Biochemist: The target is a bacterial four helix bundle protein, and the binder is a 94-residue minibinder.

Target sequence: MKYKIEEETNCLVEEATDDLRERTTQFALRIIKLYGSLPKSTEAQVIGKQILRSGTSVGANYRENRRARSNSEFIAKLGICLQELDETSYWLELLVEAEIVPSKKLENLQDETNQLLAIFTTISKKAKGLKK

Starting binder: MEKLIRQVKFIMKKIRASREEGVDVKMFKREIKKGKALVVEAFGDTDDGNQIIIKFLILFVFVKRAKEDPKKLNMYLRKALRKGEEILRIIYAN

Predicted structure:
């Protein structure tokens, strides 16, 4: 009974994390596509390289999180994912505010960035034992 | 390098004058473009050069905000000046 219940819980957790693994992969592909579409101006290329690094690192760090040896390591890796998402959000905002890319062109990617931030924040709170 | 220092100091002088003269966003856009070209010439594609480019962009955002929000004019102009100081510190470290 106890072993079987625990096994089912682990399967459900792994299934949920596989969905997020795919979602962060798709996010990285959208970041790569954005980078390829940026103006060739110096400032666009400078910021674009920052976005390329931070945006693609979210999924890479999430994949490492699946191999965490302890809850403390799991929390630390989630923190890195959150940092990379925050940085990505900042660069996207800068592209708009500096008038490099129109706001309309980035709104869907900015929305996905915010959704991922919310998801990873929730996971982090659960891992820390926070109920809020 | 001297041309870049003079350009940054000129931009900072114009920021300080903007309290009295008003914020001329078009002038700042033009002068920052000149500054960015001088950065590429002096630093090329280096970490320090790229940091200066980013700081110029942030400086421009603060200038725009100063124009758009008169209640926070002094705050945004002060933030823009700080970015100019940060740019000079990077230049002088090289």
């Amino acid at each position: 009974m106890k072993y079987k219940i625990e096994e089912e819980t682990n399967c459900l957790v792994e299934e949920a994390t596989d969905d997020l693994r795919e979602r962060t992969t798709q996010f990285a592909l959208r970041i790569i596509k954005l980078y390829g579409s940026l103006p060739k101006s110096t400032e666009a290329q400078v910021i674009g390289k920052q976005i390329l690094r931070s945006g693609t690192s979210v999924g890479a760090n999430y994949r490492e999180n699946r191999r965490a040896r302890s809850n403390s390591e799991f929390i630390a890796k989630l923190g890195i994912c959150l940092q990379e998402l925050d940085e990505t959000s900042y660069w996207l905002e800068l592209l708009v505010e500096a008038e490099i890319v129109p706001s309309k062109k980035l709104e869907n990617l900015q929305d996905e960035t915010n959704q991922l931030l919310a998801i990873f924040t929730t996971i982090s709170k659960k891992a820390k034992g926070l109920k809020k | 390098m001297e041309k870049l220092i003079r350009q940054v100091k000129f931009i900072m002088k114009k920021i300080r004058a903007s309290r009295e003269e008003g914020v001329d966003v078009k002038m700042f856009k033009r002068e920052i473009k000149k500054g960015k070209a001088l950065v590429v010439e002096a630093f090329g594609d280096t970490d320090d050069g790229n940091q200066i480019i980013i700081k110029f962009l942030i400086l421009f955002v603060f200038v725009k905000r100063a124009k758009e929000d008169p209640k926070k004019l002094n705050m945004y102009l002060r933030k823009a000046l700080r970015k100019g100081e940060e740019i000079l510190r990077i230049i002088y470290a090289n």

What does the site look like?

Structural biologist: Every structure and outcome here is a computed prediction, not a measurement. The site joins two helical stretches of the target, T42 to Q50 and Y90 to A98, with loop residues E99 and I100. Nonpolar side chains such as V46, I47 and L94 lie among charged ones, including E43, K49 and E97. The binder meets them mainly with helix 3. Each mutant is compared with the template, meaning the best design so far.

Biochemist: Suppose someone swaps in K36R, on helix 2. Is that an upgrade for binding?

Structural biologist: Yes, a large predicted upgrade, and it becomes the template. Lysine already forms a salt bridge with target E43; arginine keeps it and also packs against that residue. Binder L57 gains contact with target I100 too, so closer packing may explain the benefit.

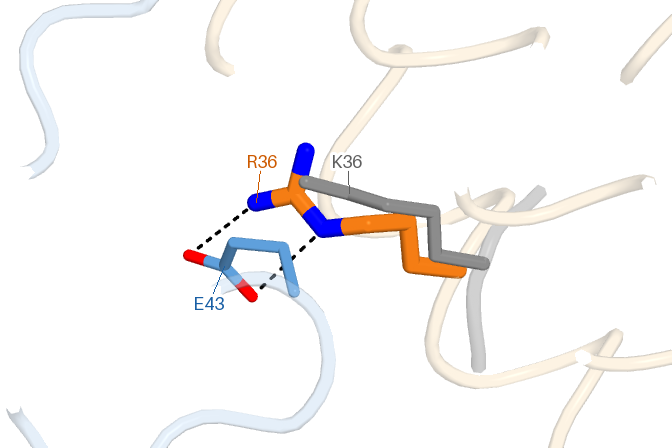
K36R beside target E43, with the old side chain gray, the new one orange and target residues blue. Dashes in these pictures mark polar contacts in a single prediction; the text goes by what most predictions agree on, which may be fewer bonds.

Biochemist: Does R65N, on helix 3, gain or lose affinity?

Structural biologist: Neither; predicted affinity is about the same, so the template stays. Arginine forms a salt bridge with target E97, whereas asparagine makes no lasting contact. That bridge apparently contributes little.

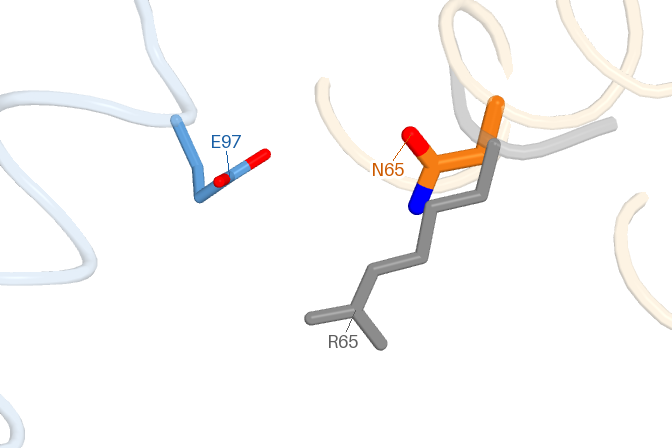
R65N shown with target E97.

Biochemist: Tell me whether I58E, on the same helix, leaves binding better or worse.

Structural biologist: Far better in the prediction, and it is carried forward. Isoleucine rests against target L94. Glutamate retains that contact while packing against target Y90 and hydrogen bonding to it, and binder L57 now reaches target A98. Glutamate plausibly suits this spot because its carbon stem can pack while its tip accepts a hydrogen bond.

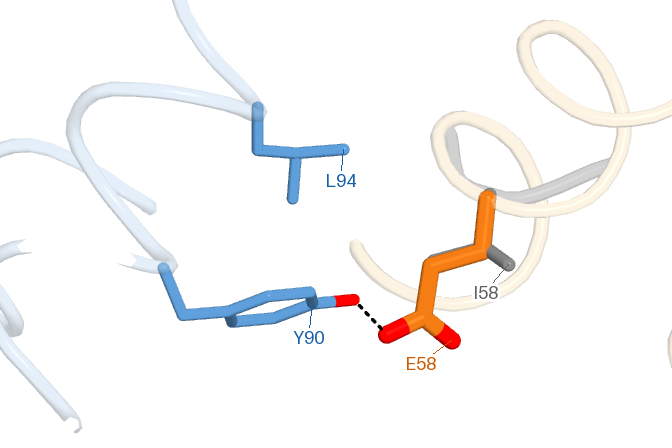
I58E shown with target Y90 and L94.

Biochemist: Would I53Y, also on helix 3, be an upgrade?

Structural biologist: No, a large predicted downgrade. Isoleucine sits against target T42, E43 and V46. Tyrosine adds a hydrogen bond to E43 but gives up V46. Binder R36 also loses its packing with target E43, as does binder V40 with target T42. The ring probably fits poorly and unsettles its neighbours.

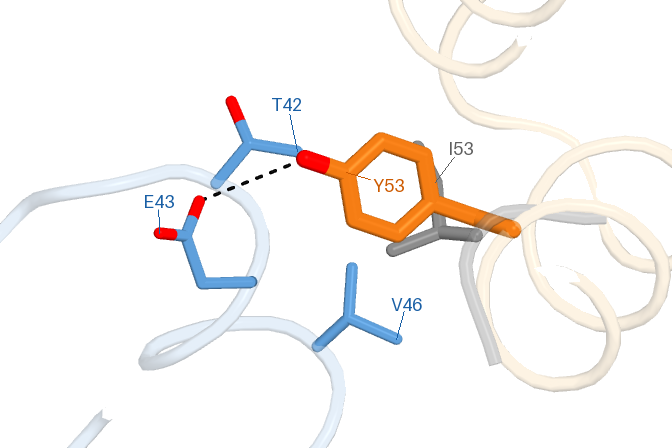
I53Y shown with target T42, E43 and V46.

Biochemist: Explain whether V61Y, further along that helix, gains or loses affinity.

Structural biologist: It is predicted to lose a great deal. Valine nestles against target E97 and A98. With tyrosine, the binder cannot be placed reliably on the target, so there are no new contacts to interpret. The ring may simply be too large.

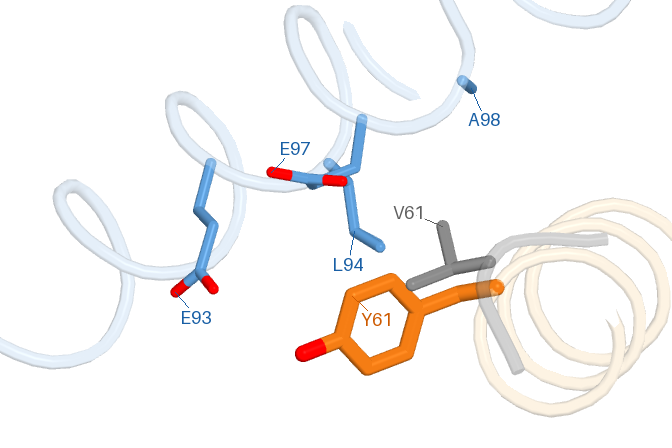
V61Y shown with target E93, L94, E97 and A98.

Biochemist: Does V61N leave binding better or worse?

Structural biologist: Far worse, as modelled. Asparagine keeps valine's contact with target E97 but loses A98. The salt bridge from binder K29 to target E99 disappears, and binder V40 and L57 lose target T42 and I100, respectively. Taken with tyrosine, this suggests the position needs something both compact and nonpolar.

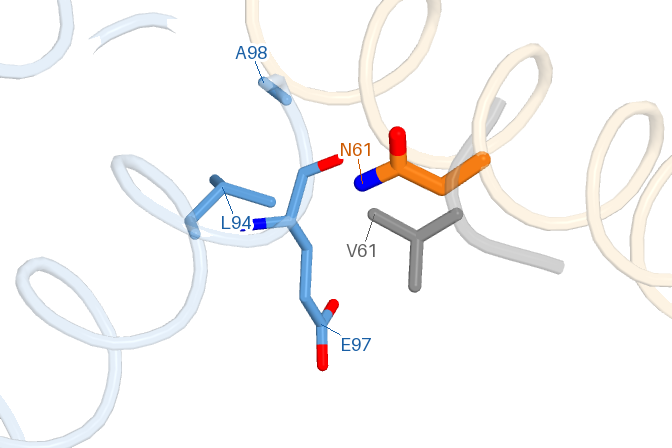
V61N shown with target L94, E97 and A98.

Biochemist: Suppose L59I goes into helix 3. Is that an upgrade?

Structural biologist: No, the prediction is more of a wash, and the template keeps leucine. Neither side chain consistently touches the target. Binder V40 loses contact with target T42, seemingly at little cost.

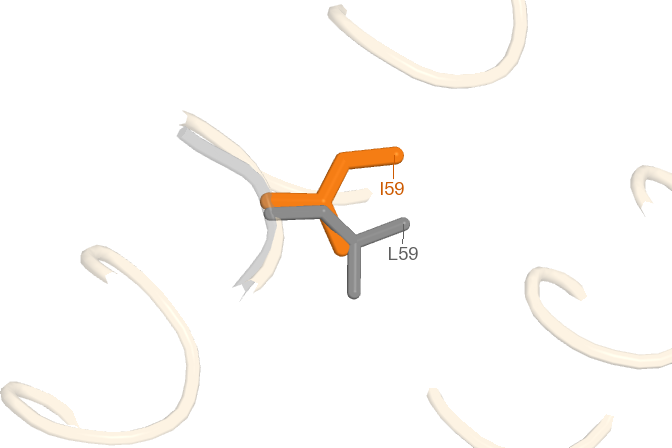
L59I, with no target residue near enough to be drawn.

Biochemist: Does the E58Y mutant gain or lose affinity against the template?

Structural biologist: It loses heavily in the prediction. Like glutamate, tyrosine packs against target Y90 and hydrogen bonds to it, but contact with target L94 goes, and binder L57 loses target A98. A hydrogen bond to Y90 is evidently not enough.

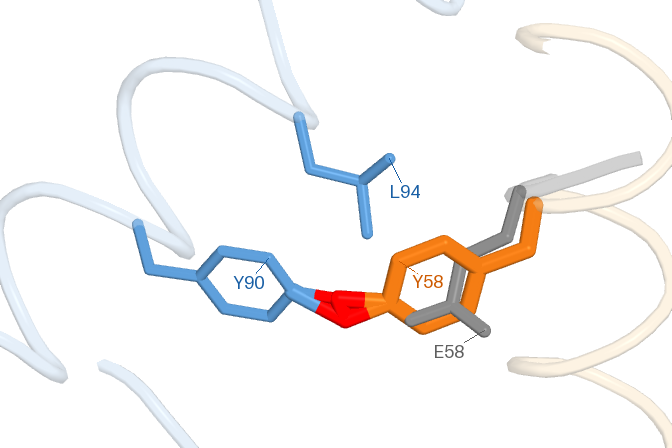
E58Y shown with target Y90 and L94.

Biochemist: Is binding better or worse with L57Q, on helix 3?

Structural biologist: Predicted binding is better, so L57Q joins K36R and I58E in the template. Leucine touches target E43, I47, L94, A98 and I100, while glutamine keeps only E43 and I47. The contacts don't explain the gain, though a polar amide might be more comfortable beside the charged E43.

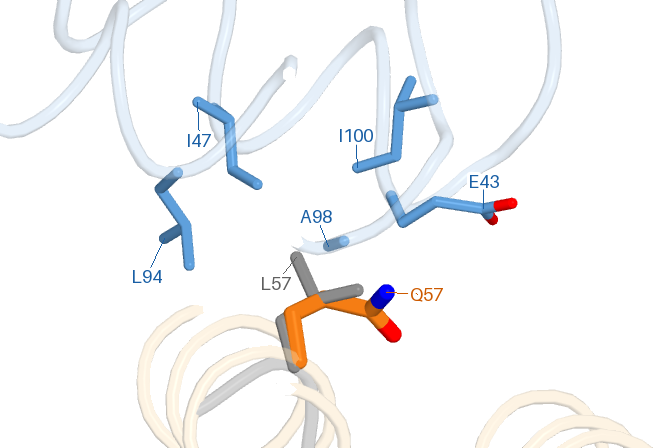
L57Q shown with target E43, I47, L94, A98 and I100.

Biochemist: Would swapping in Q57H be an upgrade?

Structural biologist: No, a steep computed downgrade. Glutamine lies against target E43 and I47, but the histidine mutant yields no trustworthy bound arrangement. Perhaps a rigid ring cannot settle where glutamine or leucine can.

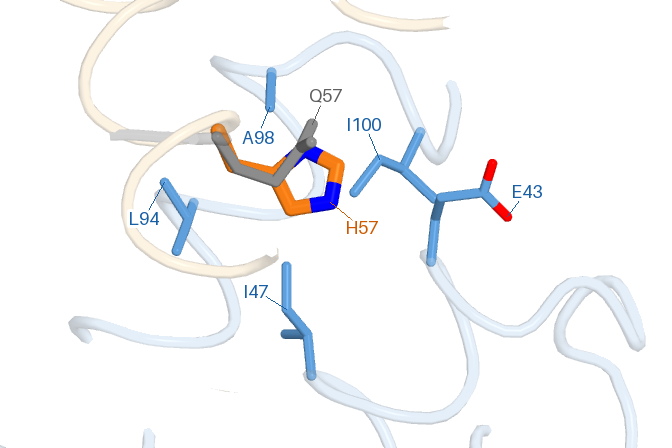
Q57H shown with target E43, I47, L94, A98 and I100.

Biochemist: Explain whether N50D, early in helix 3, gains or loses affinity.

Structural biologist: Neither; modelled affinity is roughly conserved, and asparagine stays. Both side chains pack against target V46, and aspartate adds a salt bridge to target K49. The cost of drawing those charges away from water may offset their attraction.

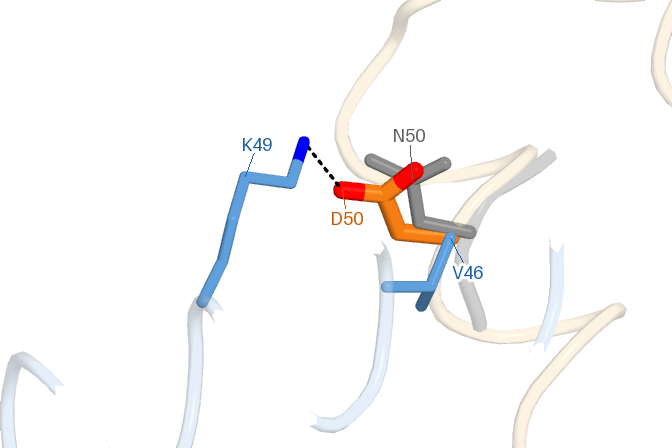
N50D shown with target V46 and K49.

Biochemist: Tell me whether E31L, on helix 2, makes binding better or worse.

Structural biologist: Neither; predicted binding looks about equal, so the template is unchanged. Neither glutamate nor leucine has a steady partner on the target, which probably explains why removing the charge matters so little.

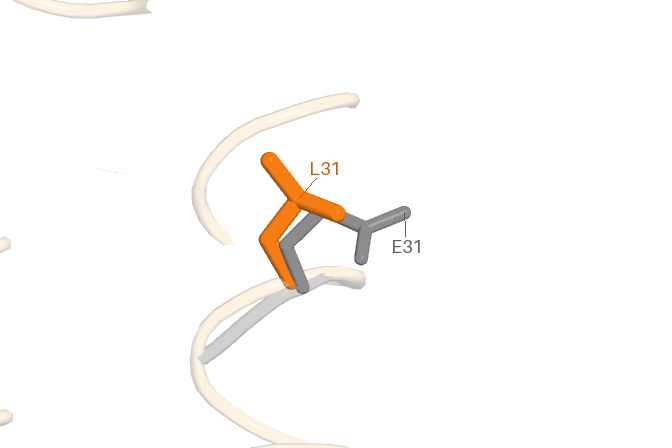
E31L, with no target residue close enough to appear.

Biochemist: Suppose the mutation is I53H. Is that an upgrade?

Structural biologist: No, it is expected to be a large downgrade. Histidine retains target T42 and V46 but loses E43, and the salt bridge from binder loop residue D45 to target K49 goes. Neither histidine nor tyrosine reproduces isoleucine's packing, suggesting that a branched aliphatic shape fits this patch better than a ring.

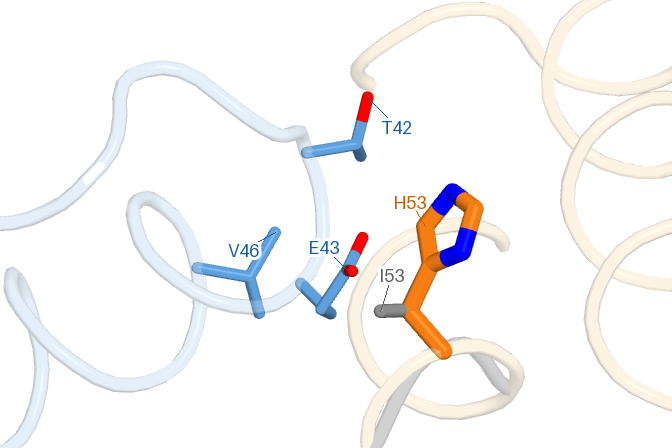
I53H shown with target T42, E43 and V46.

Biochemist: With Q57 now in the template, does E58Y gain or lose affinity?

Structural biologist: Predicted affinity again falls sharply. This time tyrosine preserves glutamate's contacts with target Y90 and L94, hydrogen bond included. However, binder Q57 loses target I47, and binder R65 loses a salt bridge to target E93. In both backgrounds the neighbouring position 57 is disturbed, possibly by the ring's bulk.

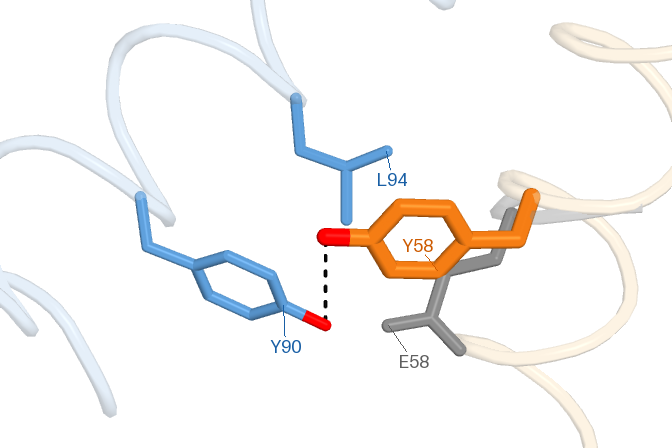
E58Y shown with target Y90 and L94.

Biochemist: Does R36Q leave binding better or worse?

Structural biologist: Neither; computed binding is about level, and arginine stays. Glutamine replaces the packing and salt bridge at target E43 with a hydrogen bond. Binder Q57 gains target A98, while binder F60 loses target E99 and binder R65 loses its bridge to target E93. Since glutamine matches arginine here and lysine trails it in the starting design, positive charge seems not to be decisive.

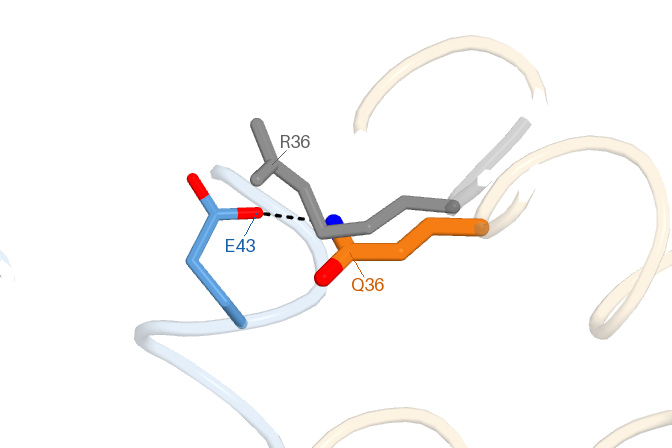
R36Q shown with target E43.

Biochemist: Would N50L be an upgrade for binding?

Structural biologist: No, a large downgrade in the prediction. Leucine touches target V46 just as asparagine does, but binder D45 loses its salt bridge with target K49. With aspartate tolerated, a small polar residue may be what suits the surroundings of that charged pair.

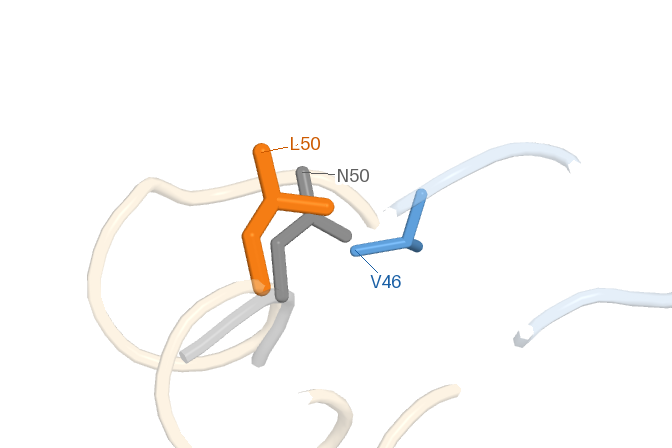
N50L shown with target V46.

Biochemist: Explain whether Q57N gains or loses affinity.

Structural biologist: It loses predicted affinity, so glutamine remains. Asparagine keeps target I47 and picks up A98, but no longer touches E43. It carries the same amide on a chain one carbon shorter, so reach may matter here.

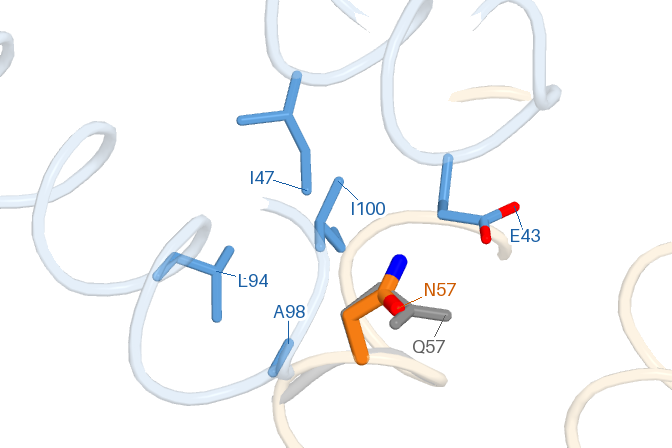
Q57N shown with target E43, I47, L94, A98 and I100.

Biochemist: Is binding better or worse with R65H?

Structural biologist: Neither; it is modelled as about equal, and the template stands. Arginine's salt bridges to target E93 and E97 give way to a hydrogen bond with E97. As with asparagine at this position, losing the charge pairing seems to cost little.

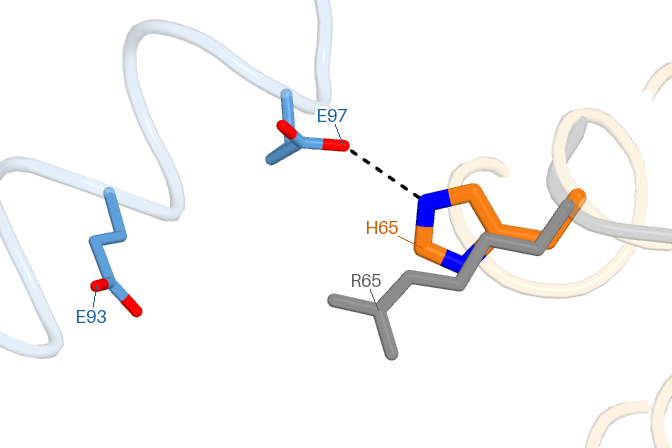
R65H shown with target E93 and E97.

Biochemist: Which design ranks best overall?

Structural biologist: The one carrying K36R, L57Q and I58E. Its predicted binding is far better than the starting binder's, and its interface is modelled with confidence.

Final binder: MEKLIRQVKFIMKKIRASREEGVDVKMFKREIKKGRALVVEAFGDTDDGNQIIIKFQELFVFVKRAKEDPKKLNMYLRKALRKGEEILRIIYAN

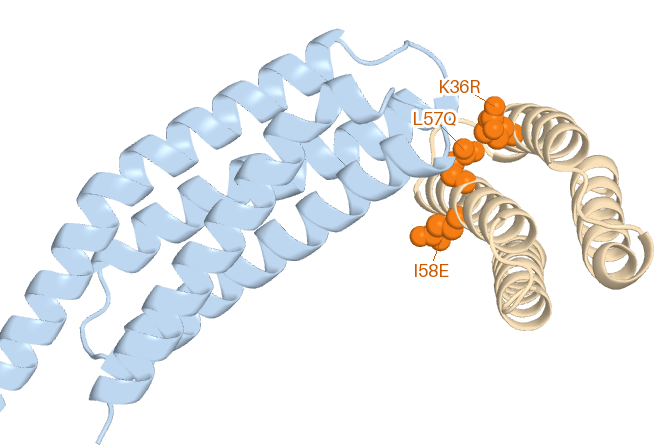
The whole final complex, with the target pale blue, the binder pale orange and side chains that differ from the start as orange spheres.

Biochemist: So what does this target want from a binder?

Structural biologist: The predictions favor a helix combining compact nonpolar side chains with well-placed polar ones. Binder I53 covers target T42, E43 and V46, and binder V61 fits against target E97 and A98. Between them, glutamine is preferred at 57, reaching target E43 and I47, and glutamate at 58, engaging target Y90 and L94. Binder position 50 favors asparagine or aspartate, and position 36 arginine or glutamine facing target E43.

Binder I54 and F60 add packing, and binder K29, D45 and K64 add salt bridges, though no mutant tests them directly. Binder positions 31, 59 and 65 tolerate the mutations tried. The predictions argue against rings at 53, 57, 58 and 61, asparagine at 57 or 61, and leucine at 50. They favor preserving the fit at those positions over simply adding a salt bridge or hydrogen bond.